Researcher: The target is a GNAT family acetyltransferase from Methylobacter, possibly a single domain of it: MMALSIAKAEKQDAEQIAALANAAYRGESSKQGWTTEADLLAGRRTETEEILRLIATDDSMFLLCKDGAELVGSVHLQKQADLVCLGMLAVRPSLQGRGVGKQLLLAAELAAQETWDVGKSVMTRHRMQA

The starting design is an antibody Fv, numbered sequentially along each chain: VH: QVQLQQPGTDLVKPGASVKLSCKASGYSTNEYAIHWVKQRPGQGLEWIGNIIPLIGLVNQNEKFKNKATLTVDKSSSTAYMHLSSLTSEDSAVYYCAIRRDGASYWGQGTTLTVSS VL: DIVMTQSQKFMSTSVGDRVSVTCKASQNIYSSLAWYQQKPGQSPKALIYSATNRQSGVPDRFTGSGSGTDFTLTISDVQSEDLTEYFCEQGSFFPKTFGGGTKLEIK

Predicted structure:
């Protein structure tokens, strides 16, 4: 049924990554009360521009999880000195608990080791709405 | 245990293309990167790039961006490097290597000779 | 690109001696340094990863040290089979780069 694959993000993926992050944010916000439409739209535009910058930066990448052509998960890797920090982990709300996030984290560890030769990685999750 | 099998030699003409192979045995290559390294006498060792089969990630030295294409066939545990538009500058020994928990293991290399 | 400098291309030593091969990075590479041995006509053999960690099957006489920009491979009690060439490699920054090599010769 699901044909899950993992890949490194390219610039054309930035808008889908922003949309996925926003969808994950909406899932959490509905548990906590409310979110205005203006807040969501402003957040999406800002995230797309930020994501484009992060994709273009040599010490940064996004890993994507897709089901066929559909983006279902993403995570950001940031090299900082001899460490790699993870952030912006987002999984489509309907697929949370199905192992997508776990697969992304395992792939992130491998990517950090093979890309930046980090002897020991410190993985730090960053929430969009800290 | 871990062994990487590469053809010993290959002789090709200028302008042609070649596809060098690296077959892993002793475990699956799906979860580990395969690195490619060029060695010419007097030029030392040059890292060409790596491919991480599990995530489809290719990290490649910009110097080889238009020269080398890295792929893997997961079903046969074989990595490939396609070299295009061959010139005498491409005559070298080409190694594949894998990394496992920081450590690396090397194939015996393929000696490529580009000659008319 | 990060330049990895092995300032001595040739070093003379004797069996039983202690010898140190140096490698200097053009900028801080933390501990992302590997050492390789290569005998004539053979592929490189990994000795040390992450500056100090000996790969399985490598004799105890090989020791890696250093961090930042200055790294050393020390061979204690040199054996005749150790009289060959050694390379360092950094992996922290793209592209990954190698030193020019140091050959140990009998003297």
């Amino acid at each position: 049924m699901m044909a899950l694959s993992i890949a490194k993000a390219e610039k054309q993926d930035a808008e889908q990554i922003a949309a996925l992050a926003n969808a994950a944010y909406r899932g959490e916000s509905s548990k906590q009360g409310w979110t205005t439409e203006a807040d969501l739209l402003a957040g999406r535009r800002t995230e797309t521009e930020e994501i484009l910058r992060l994709i273009a930066t040599d010490d940064s990448m996004f890993l994507l999880c897709k089901d066929g052509a559909e983006l279902v998960g993403s995570v950001h890797l940031q090299k900082q000195a001899d460490l790699v920090c993870l952030g912006m982990l987002a999984v489509r709300p309907s697929l949370q608990g199905r192992g997508v996030g776990k697969q992304l984290l395992l792939a992130a560890e491998l990517a950090a080791q093979e890309t930046w030769d980090v002897g020991k990685s410190v993985m730090t999750r960053h929430r969009m709405q800290a | 245990q871990v062994q990487l099998q590469q053809p010993g030699t290959d002789l090709v003409k200028p302008g042609a293309s070649v596809k060098l192979s690296c077959k892993a045995s002793g475990y699956s290559t799906n979860e580990y990167a395969i690195h490619w390294v060029k060695q010419r006498p007097g030029q030392g060792l040059e890292w060409i790039g790596n491919i991480i089969p599990l995530i489809g990630l290719v990290n490649q030295n910009e110097k080889f961006k238009n020269k080398a294409t890295l792929t893997v066939d997961k079903s046969s545990s074989t990595a490939y490097m396609h070299l295009s538009s061959l010139t005498s500058e491409d005559s070298a020994v080409y190694y594949c290597a894998i990394r496992r928990d920081g450590a690396s293991y090397w194939g015996q290399g393929t000696t490529l000779t580009v000659s008319s | 690109d990060i330049v990895m400098t092995q300032s001595q291309k040739f070093m003379s030593t004797s069996v039983g001696d202690r010898v140190s091969v140096t490698c200097k990075a053009s900028q801080n590479i933390y501990s992302s340094l590997a050492w390789y041995q290569q005998k004539p006509g053979q592929s490189p053999k990994a000795l040390i990863y992450s500056a100090t960690n000996r790969q399985s099957g490598v004799p105890d006489r090989f020791t890696g040290s250093g961090s930042g920009t200055d790294f050393t491979l020390t061979i204690s009690d040199v054996q005749s089979e150790d009289l060959t060439e050694y390379f360092c490699e950094q992996g922290s920054f793209f592209p990954k780069t190698f030193g020019g090599g140091t050959k140990l010769e009998i003297k």

How does it sit?

Modeller: All structures and outcomes here are model predictions, so experiments might show different binding effects. The Fv centres on a target helix. Heavy-chain His35 and Asn50 hydrogen-bond to its Glu114, and heavy-chain Asn59 and light-chain Lys96 to its Thr115. Heavy-chain Ile52, Leu54, Ile55 and Leu57 cover a mostly hydrophobic patch on that helix and nearby strands. The light chain also reaches the target's Lys79, Ala81, Asp82 and Asp117.

Researcher: What does heavy-chain Arg99→Leu do in CDR-H3?

Modeller: It is predicted to be neutral, so the start remains the running best. Arginine's salt bridge to the target's Asp117 goes, and leucine only grazes the target's Glu114. Light-chain Lys96 pairs with Asp117 instead, which may compensate.

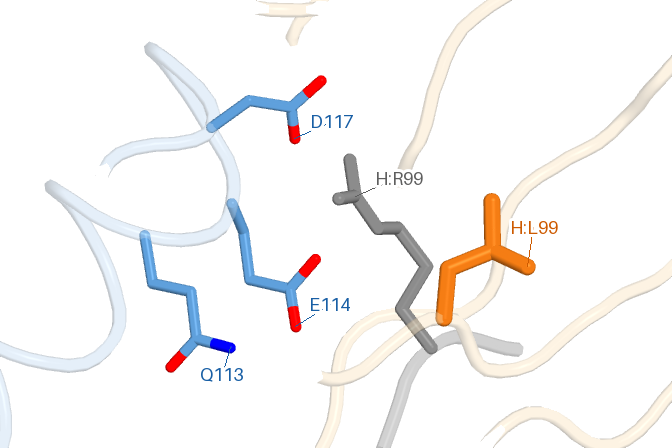
Heavy-chain Arg99→Leu near the target's Glu114 and Asp117, with the old side chain gray, the new one orange and target residues blue. These views use one predicted model apiece and draw its polar contacts as dashes; the text goes by what most predictions agree on, which may be fewer bonds.

Researcher: And light-chain Ser50→Gly in CDR-L2?

Modeller: That design ranks level with the running best and is set aside. Neither residue keeps a consistent hold on the target, so there is probably little to lose.

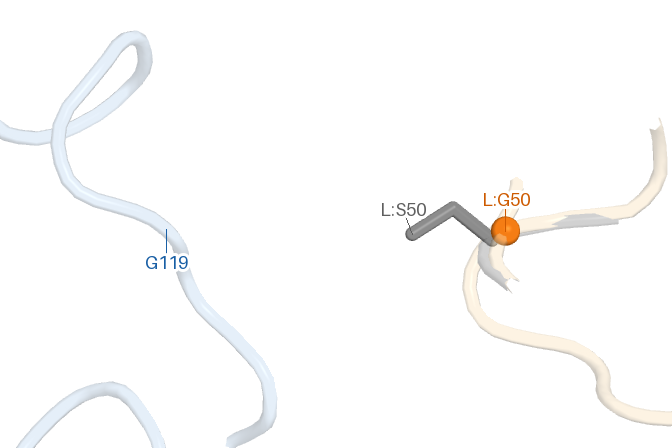
Light-chain Ser50→Gly with the target's Gly119.

Researcher: How does heavy-chain Ile52→Pro fare in CDR-H2?

Modeller: It ranks far lower. Isoleucine rests against the target's Leu110 and Glu114, whereas the proline design cannot be placed reliably. Proline probably removes that hydrophobic cover and may distort the loop.

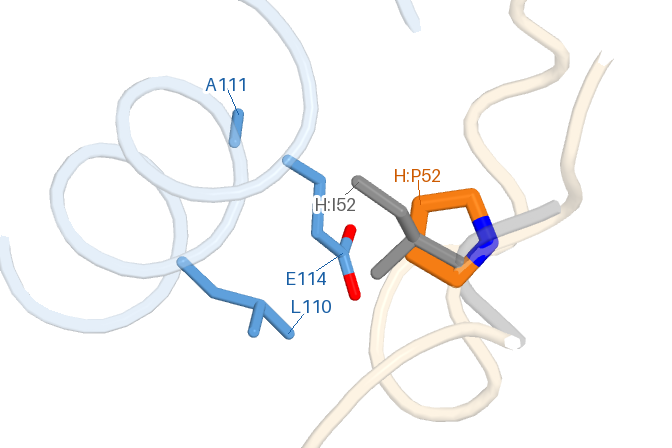
Heavy-chain Ile52→Pro beside the target's Leu110, Ala111 and Glu114.

Researcher: What about light-chain Tyr30→His in CDR-L1?

Modeller: The score is essentially unchanged, and tyrosine stays. Both rings lie against the target's loop residues Ala81 and Asp82, so either seems adequate, although light-chain Ser92 loses its hydrogen bond to the target's Lys79.

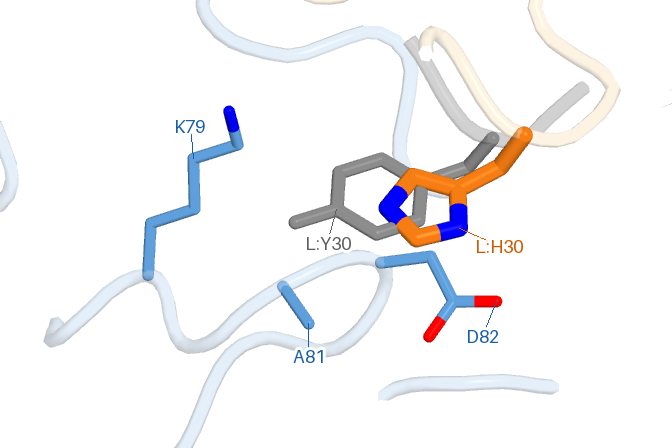
Light-chain Tyr30→His near the target's Lys79, Ala81 and Asp82.

Researcher: Heavy-chain Ile55→Lys, in CDR-H2?

Modeller: This design scores far below the running best. Isoleucine nestles among the target's Ile6, Ala107 and Ala111, between strand and helix. Lysine leaves no dependable binding arrangement, plausibly because burying a charge among nonpolar groups is costly.

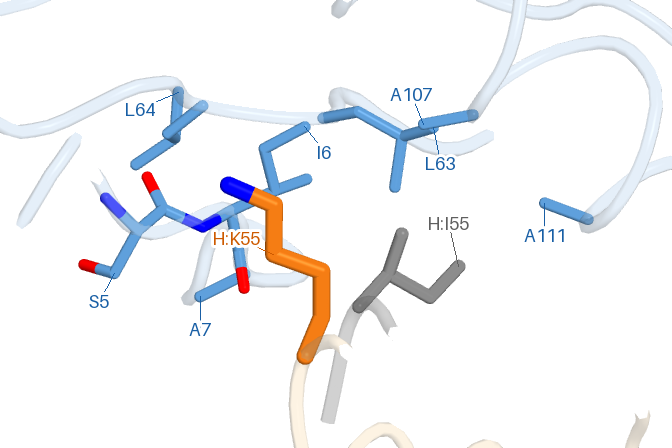
Heavy-chain Ile55→Lys laid onto the earlier design's pose, near the target's Ile6, Leu63, Ala107 and Ala111.

Researcher: What happens with heavy-chain Ala33→Leu in CDR-H1?

Modeller: The replacement is predicted to be strongly deleterious. Alanine's methyl group sits against the target's Glu114, and with leucine the docking becomes uncertain. I infer that there is too little room for a branched side chain.

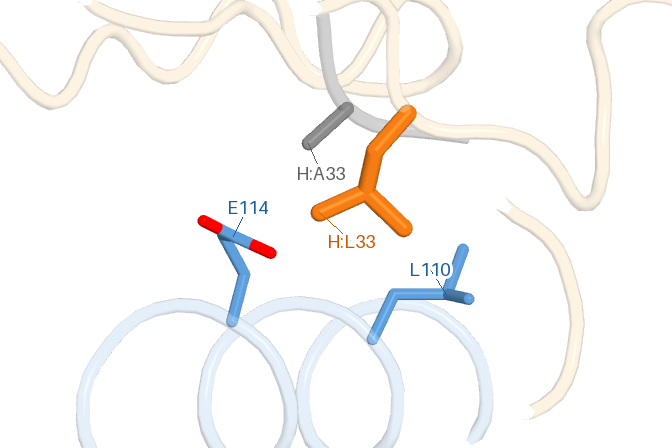
Heavy-chain Ala33→Leu beside the target's Leu110 and Glu114.

Researcher: And heavy-chain Glu31→Lys in the same loop?

Modeller: It ranks higher and becomes the running best. Glutamate only brushes the target's Leu110, while lysine lies against it. Heavy-chain Ala33 gains a backbone hydrogen bond to the target's Glu114, and heavy-chain Ile55 replaces Leu54 against Leu110, though heavy-chain Arg99 loses its salt bridge. Lysine's long hydrocarbon stem may help, as may reversing the charge near an acidic helix.

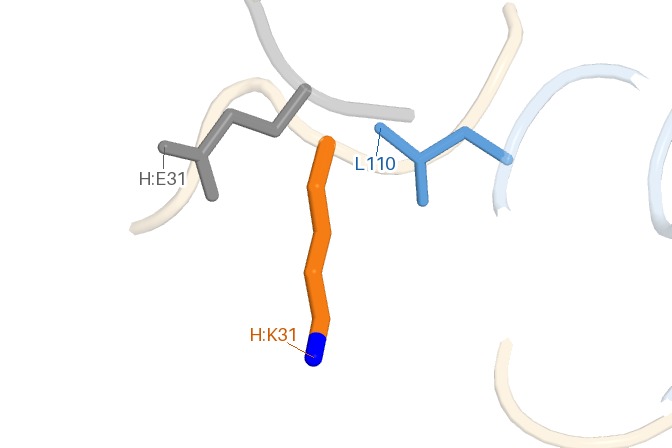
Heavy-chain Glu31→Lys with the target's Leu110.

Researcher: How about light-chain Gly91→Glu in CDR-L3?

Modeller: It scores below the running best. Glycine skims the target's Thr115, Trp116 and Asp117, whereas glutamate presses a negative charge up to Asp117. Repulsion and added bulk could both contribute. The hydrogen bonds from heavy-chain Ala33 and light-chain Ser92 also disappear.

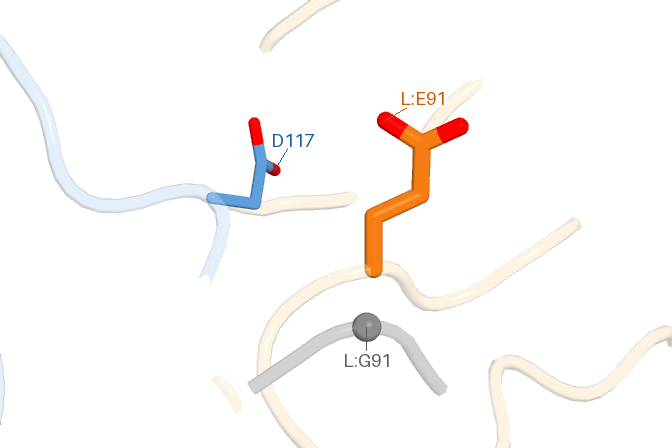
Light-chain Gly91→Glu beside the target's Asp117.

Researcher: What does light-chain Phe93→Tyr change, nearby?

Modeller: The predicted effect is neutral, so phenylalanine remains. It scarcely meets the target's Lys79, while tyrosine contacts both that residue and the target's Asp59. Extra contact alone evidently need not improve a design.

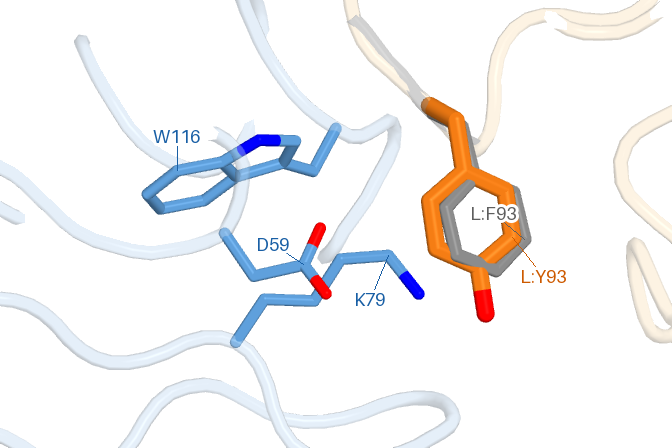
Light-chain Phe93→Tyr near the target's Asp59, Lys79 and Trp116.

Researcher: And heavy-chain Asn50→Asp in CDR-H2?

Modeller: That design ranks lower. Asparagine's amide can donate a hydrogen bond to the backbone of the target's Glu114. Aspartate is similar in shape but cannot donate, and it puts like charges together, which probably explains the drop. Heavy-chain Ala33 and Asn59 and light-chain Ser92 lose hydrogen bonds too.

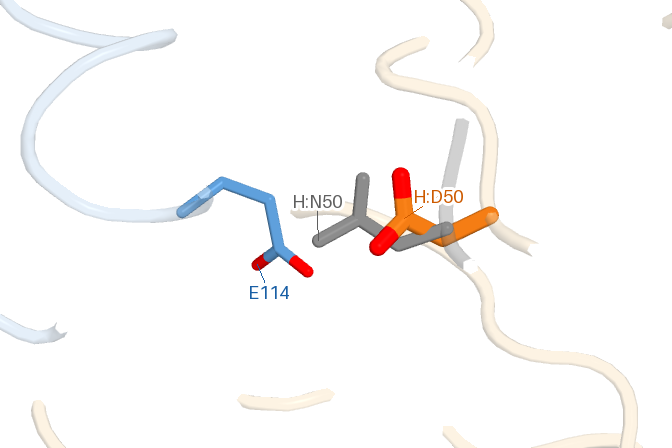
Heavy-chain Asn50→Asp beside the target's Glu114.

Researcher: Back in CDR-H1, what about heavy-chain Ala33→His?

Modeller: It scores far below the running best. Alanine both touches the target's Glu114 and hydrogen-bonds to it through its own backbone, but histidine yields no trustworthy complex. Since nonpolar leucine fares similarly, size looks like the shared problem.

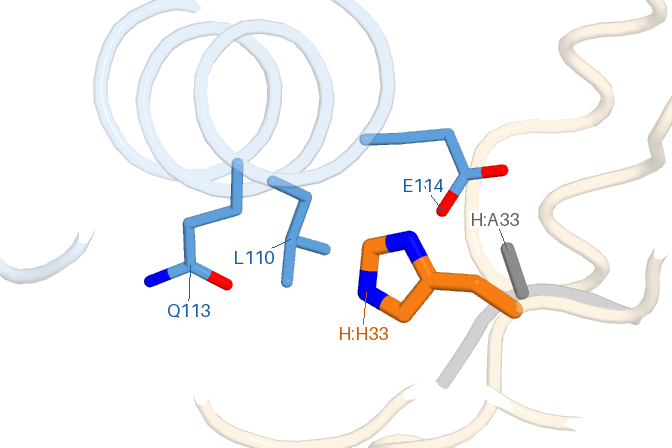
Heavy-chain Ala33→His near the target's Leu110, Gln113 and Glu114.

Researcher: How does heavy-chain Leu57→Pro do in CDR-H2?

Modeller: It is predicted to be beneficial and joins heavy-chain Lys31 in the running best. Leucine contacts the target's Lys8, Leu63 and Ala111, while proline barely reaches Lys8. However, the backbone of heavy-chain Val58 now hydrogen-bonds to Lys8, and heavy-chain Ile55 shifts from the target's Leu110 to its Ala7 and Leu63. Proline may shape the loop to fit these strands, outweighing the loss of heavy-chain Ala33's hydrogen bond.

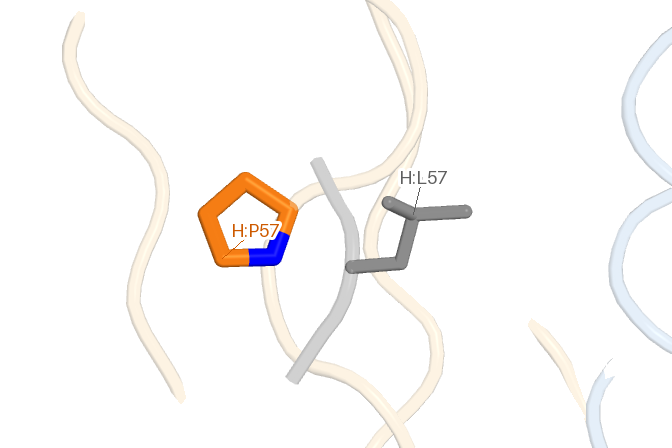
Heavy-chain Leu57→Pro with the old binder laid onto the new pose and no target residue close enough to draw.

Researcher: And light-chain Lys96→Met in CDR-L3?

Modeller: This ranks far lower. Lysine hydrogen-bonds to the backbone of the target's Glu114 and Thr115, near the helix end, where exposed carbonyls generally welcome a positive donor. Methionine has similar reach but no such group, which likely explains why no convincing complex emerges.

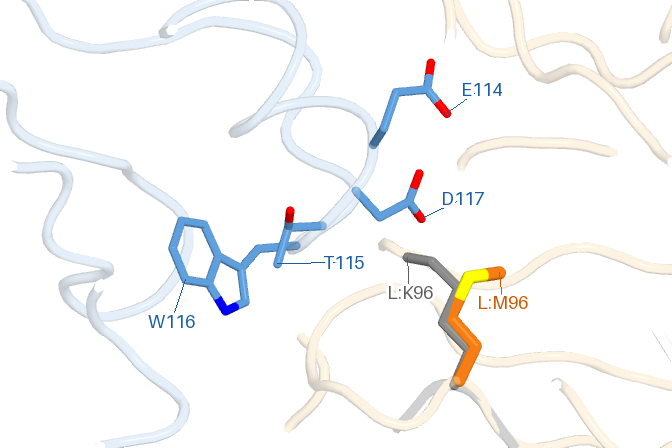
Light-chain Lys96→Met laid onto the earlier design's pose, near the target's Glu114, Thr115, Trp116 and Asp117.

Researcher: What about light-chain Gly91→Pro?

Modeller: The prediction is strongly deleterious. Proline presses on the target's Asp117, which glycine only skims. Light-chain Ser32 loses contact with that residue, light-chain Tyr30 with the target's Asp82, and heavy-chain Val58 with the target's Met61. Proline is uncharged, so together with glutamate it suggests a need for glycine's smallness or flexibility.

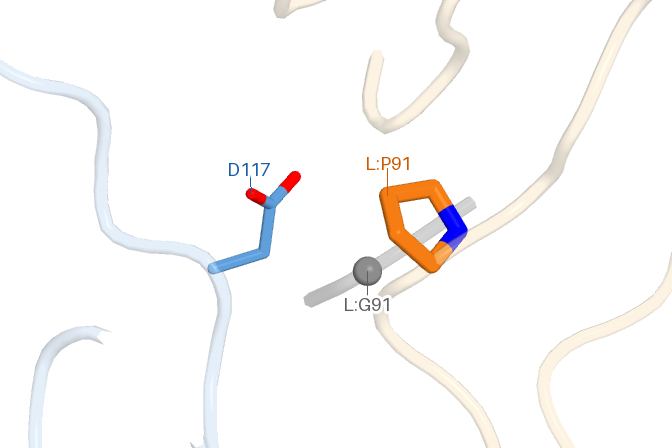
Light-chain Gly91→Pro beside the target's Asp117.

Researcher: Light-chain Phe94→Leu, in the same loop?

Modeller: It scores above the running best and is carried forward. Phenylalanine, which initially touches the target's Thr115, by now lies against the target's loop residue Asp58. Leucine restores the Thr115 contact, though light-chain Phe93 leaves the target's Lys79. The smaller hydrophobic side chain may fit the helix end better.

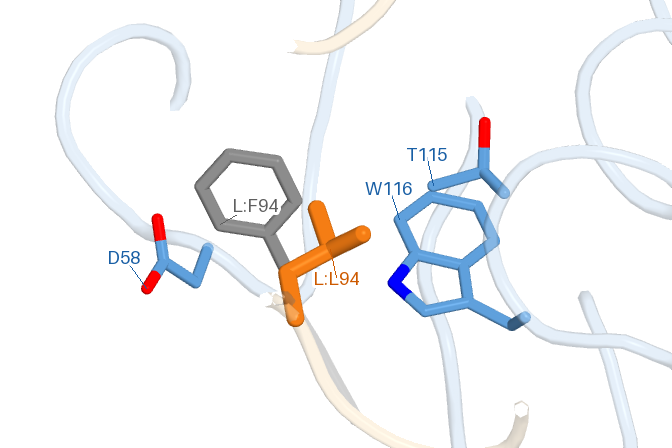
Light-chain Phe94→Leu near the target's Asp58, Thr115 and Trp116.

Researcher: What does heavy-chain Lys31→Trp do?

Modeller: The design ranks far lower. Lysine now only brushes the target's Leu110, yet tryptophan leaves the binding position unresolved. That faint contact cannot explain the drop, though ring bulk or lost charge might.

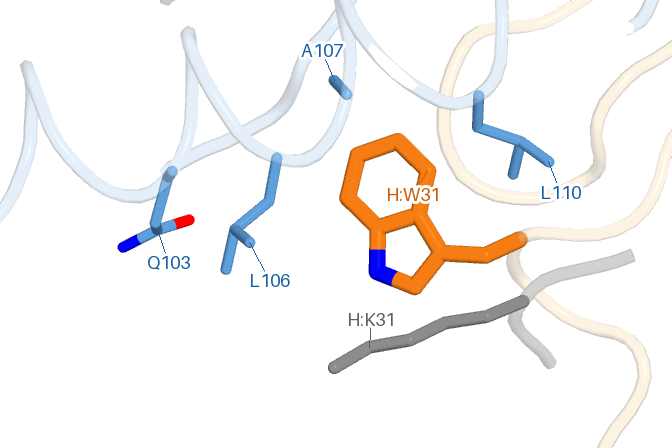
Heavy-chain Lys31→Trp laid onto the earlier design's pose, near the target's Gln103, Leu106, Ala107 and Leu110.

Researcher: And heavy-chain Arg99→Tyr?

Modeller: It is predicted to be strongly deleterious. Arginine here just grazes the target's Glu114, and the tyrosine design has no reliable placement. Leucine is tolerated in the starting design, so crowding by a rigid ring seems likelier than lost charge, although the backgrounds differ.

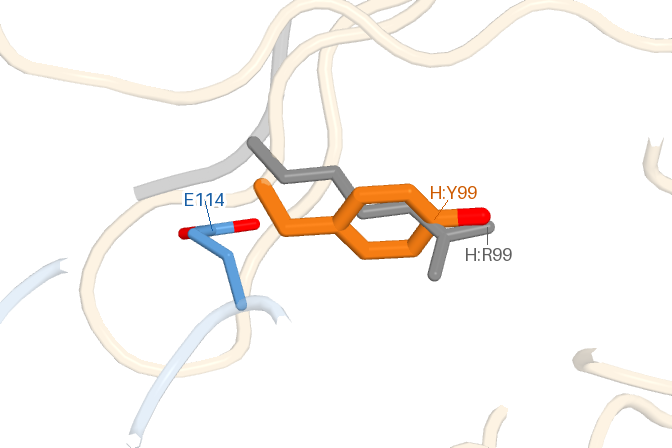
Heavy-chain Arg99→Tyr laid onto the earlier design's pose, beside the target's Glu114.

Researcher: Which design is best overall?

Modeller: The one with heavy-chain Glu31→Lys/Leu57→Pro and light-chain Phe94→Leu. It ranks far higher than the start, and its interface is predicted with confidence: VH: QVQLQQPGTDLVKPGASVKLSCKASGYSTNKYAIHWVKQRPGQGLEWIGNIIPLIGPVNQNEKFKNKATLTVDKSSSTAYMHLSSLTSEDSAVYYCAIRRDGASYWGQGTTLTVSS VL: DIVMTQSQKFMSTSVGDRVSVTCKASQNIYSSLAWYQQKPGQSPKALIYSATNRQSGVPDRFTGSGSGTDFTLTISDVQSEDLTEYFCEQGSFLPKTFGGGTKLEIK

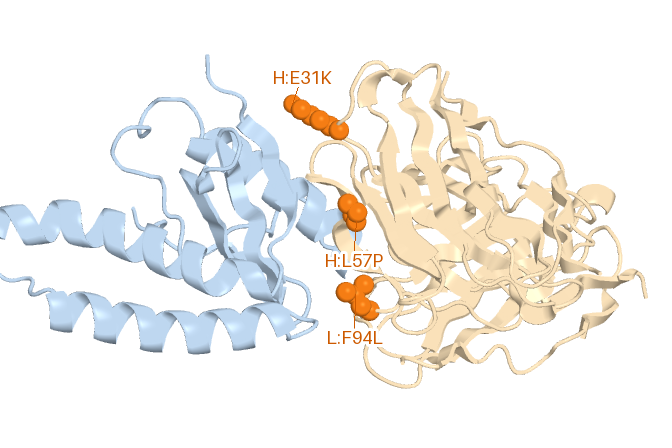
The final complex, with the target pale blue, the binder pale orange and side chains that differ from the start as orange spheres.

Researcher: What does this target want from a binder?

Modeller: The predictions favor hydrogen bonds around the target's Glu114 and Thr115, supplied by heavy-chain His35, Asn50 and Asn59 and light-chain Lys96. They favor hydrophobic heavy-chain Ile52 and Ile55 over the adjoining helix and strands, and a compact light-chain Leu94 against Thr115. Heavy-chain Lys31 and Pro57 are preferred despite little direct contact, the proline perhaps by letting heavy-chain Val58 reach the target's Lys8. Light-chain Tyr30, Ser32 and Ser92 hold the flank, where position 30 also accepts histidine.

Heavy-chain Ala33 and light-chain Gly91 are best kept small. The predictions disfavor acids beside the target's Glu114 or Asp117, lysine in the hydrophobic patch, methionine in place of light-chain Lys96, proline at heavy-chain 52 or light-chain 91, and large rings at heavy-chain 31 or 99.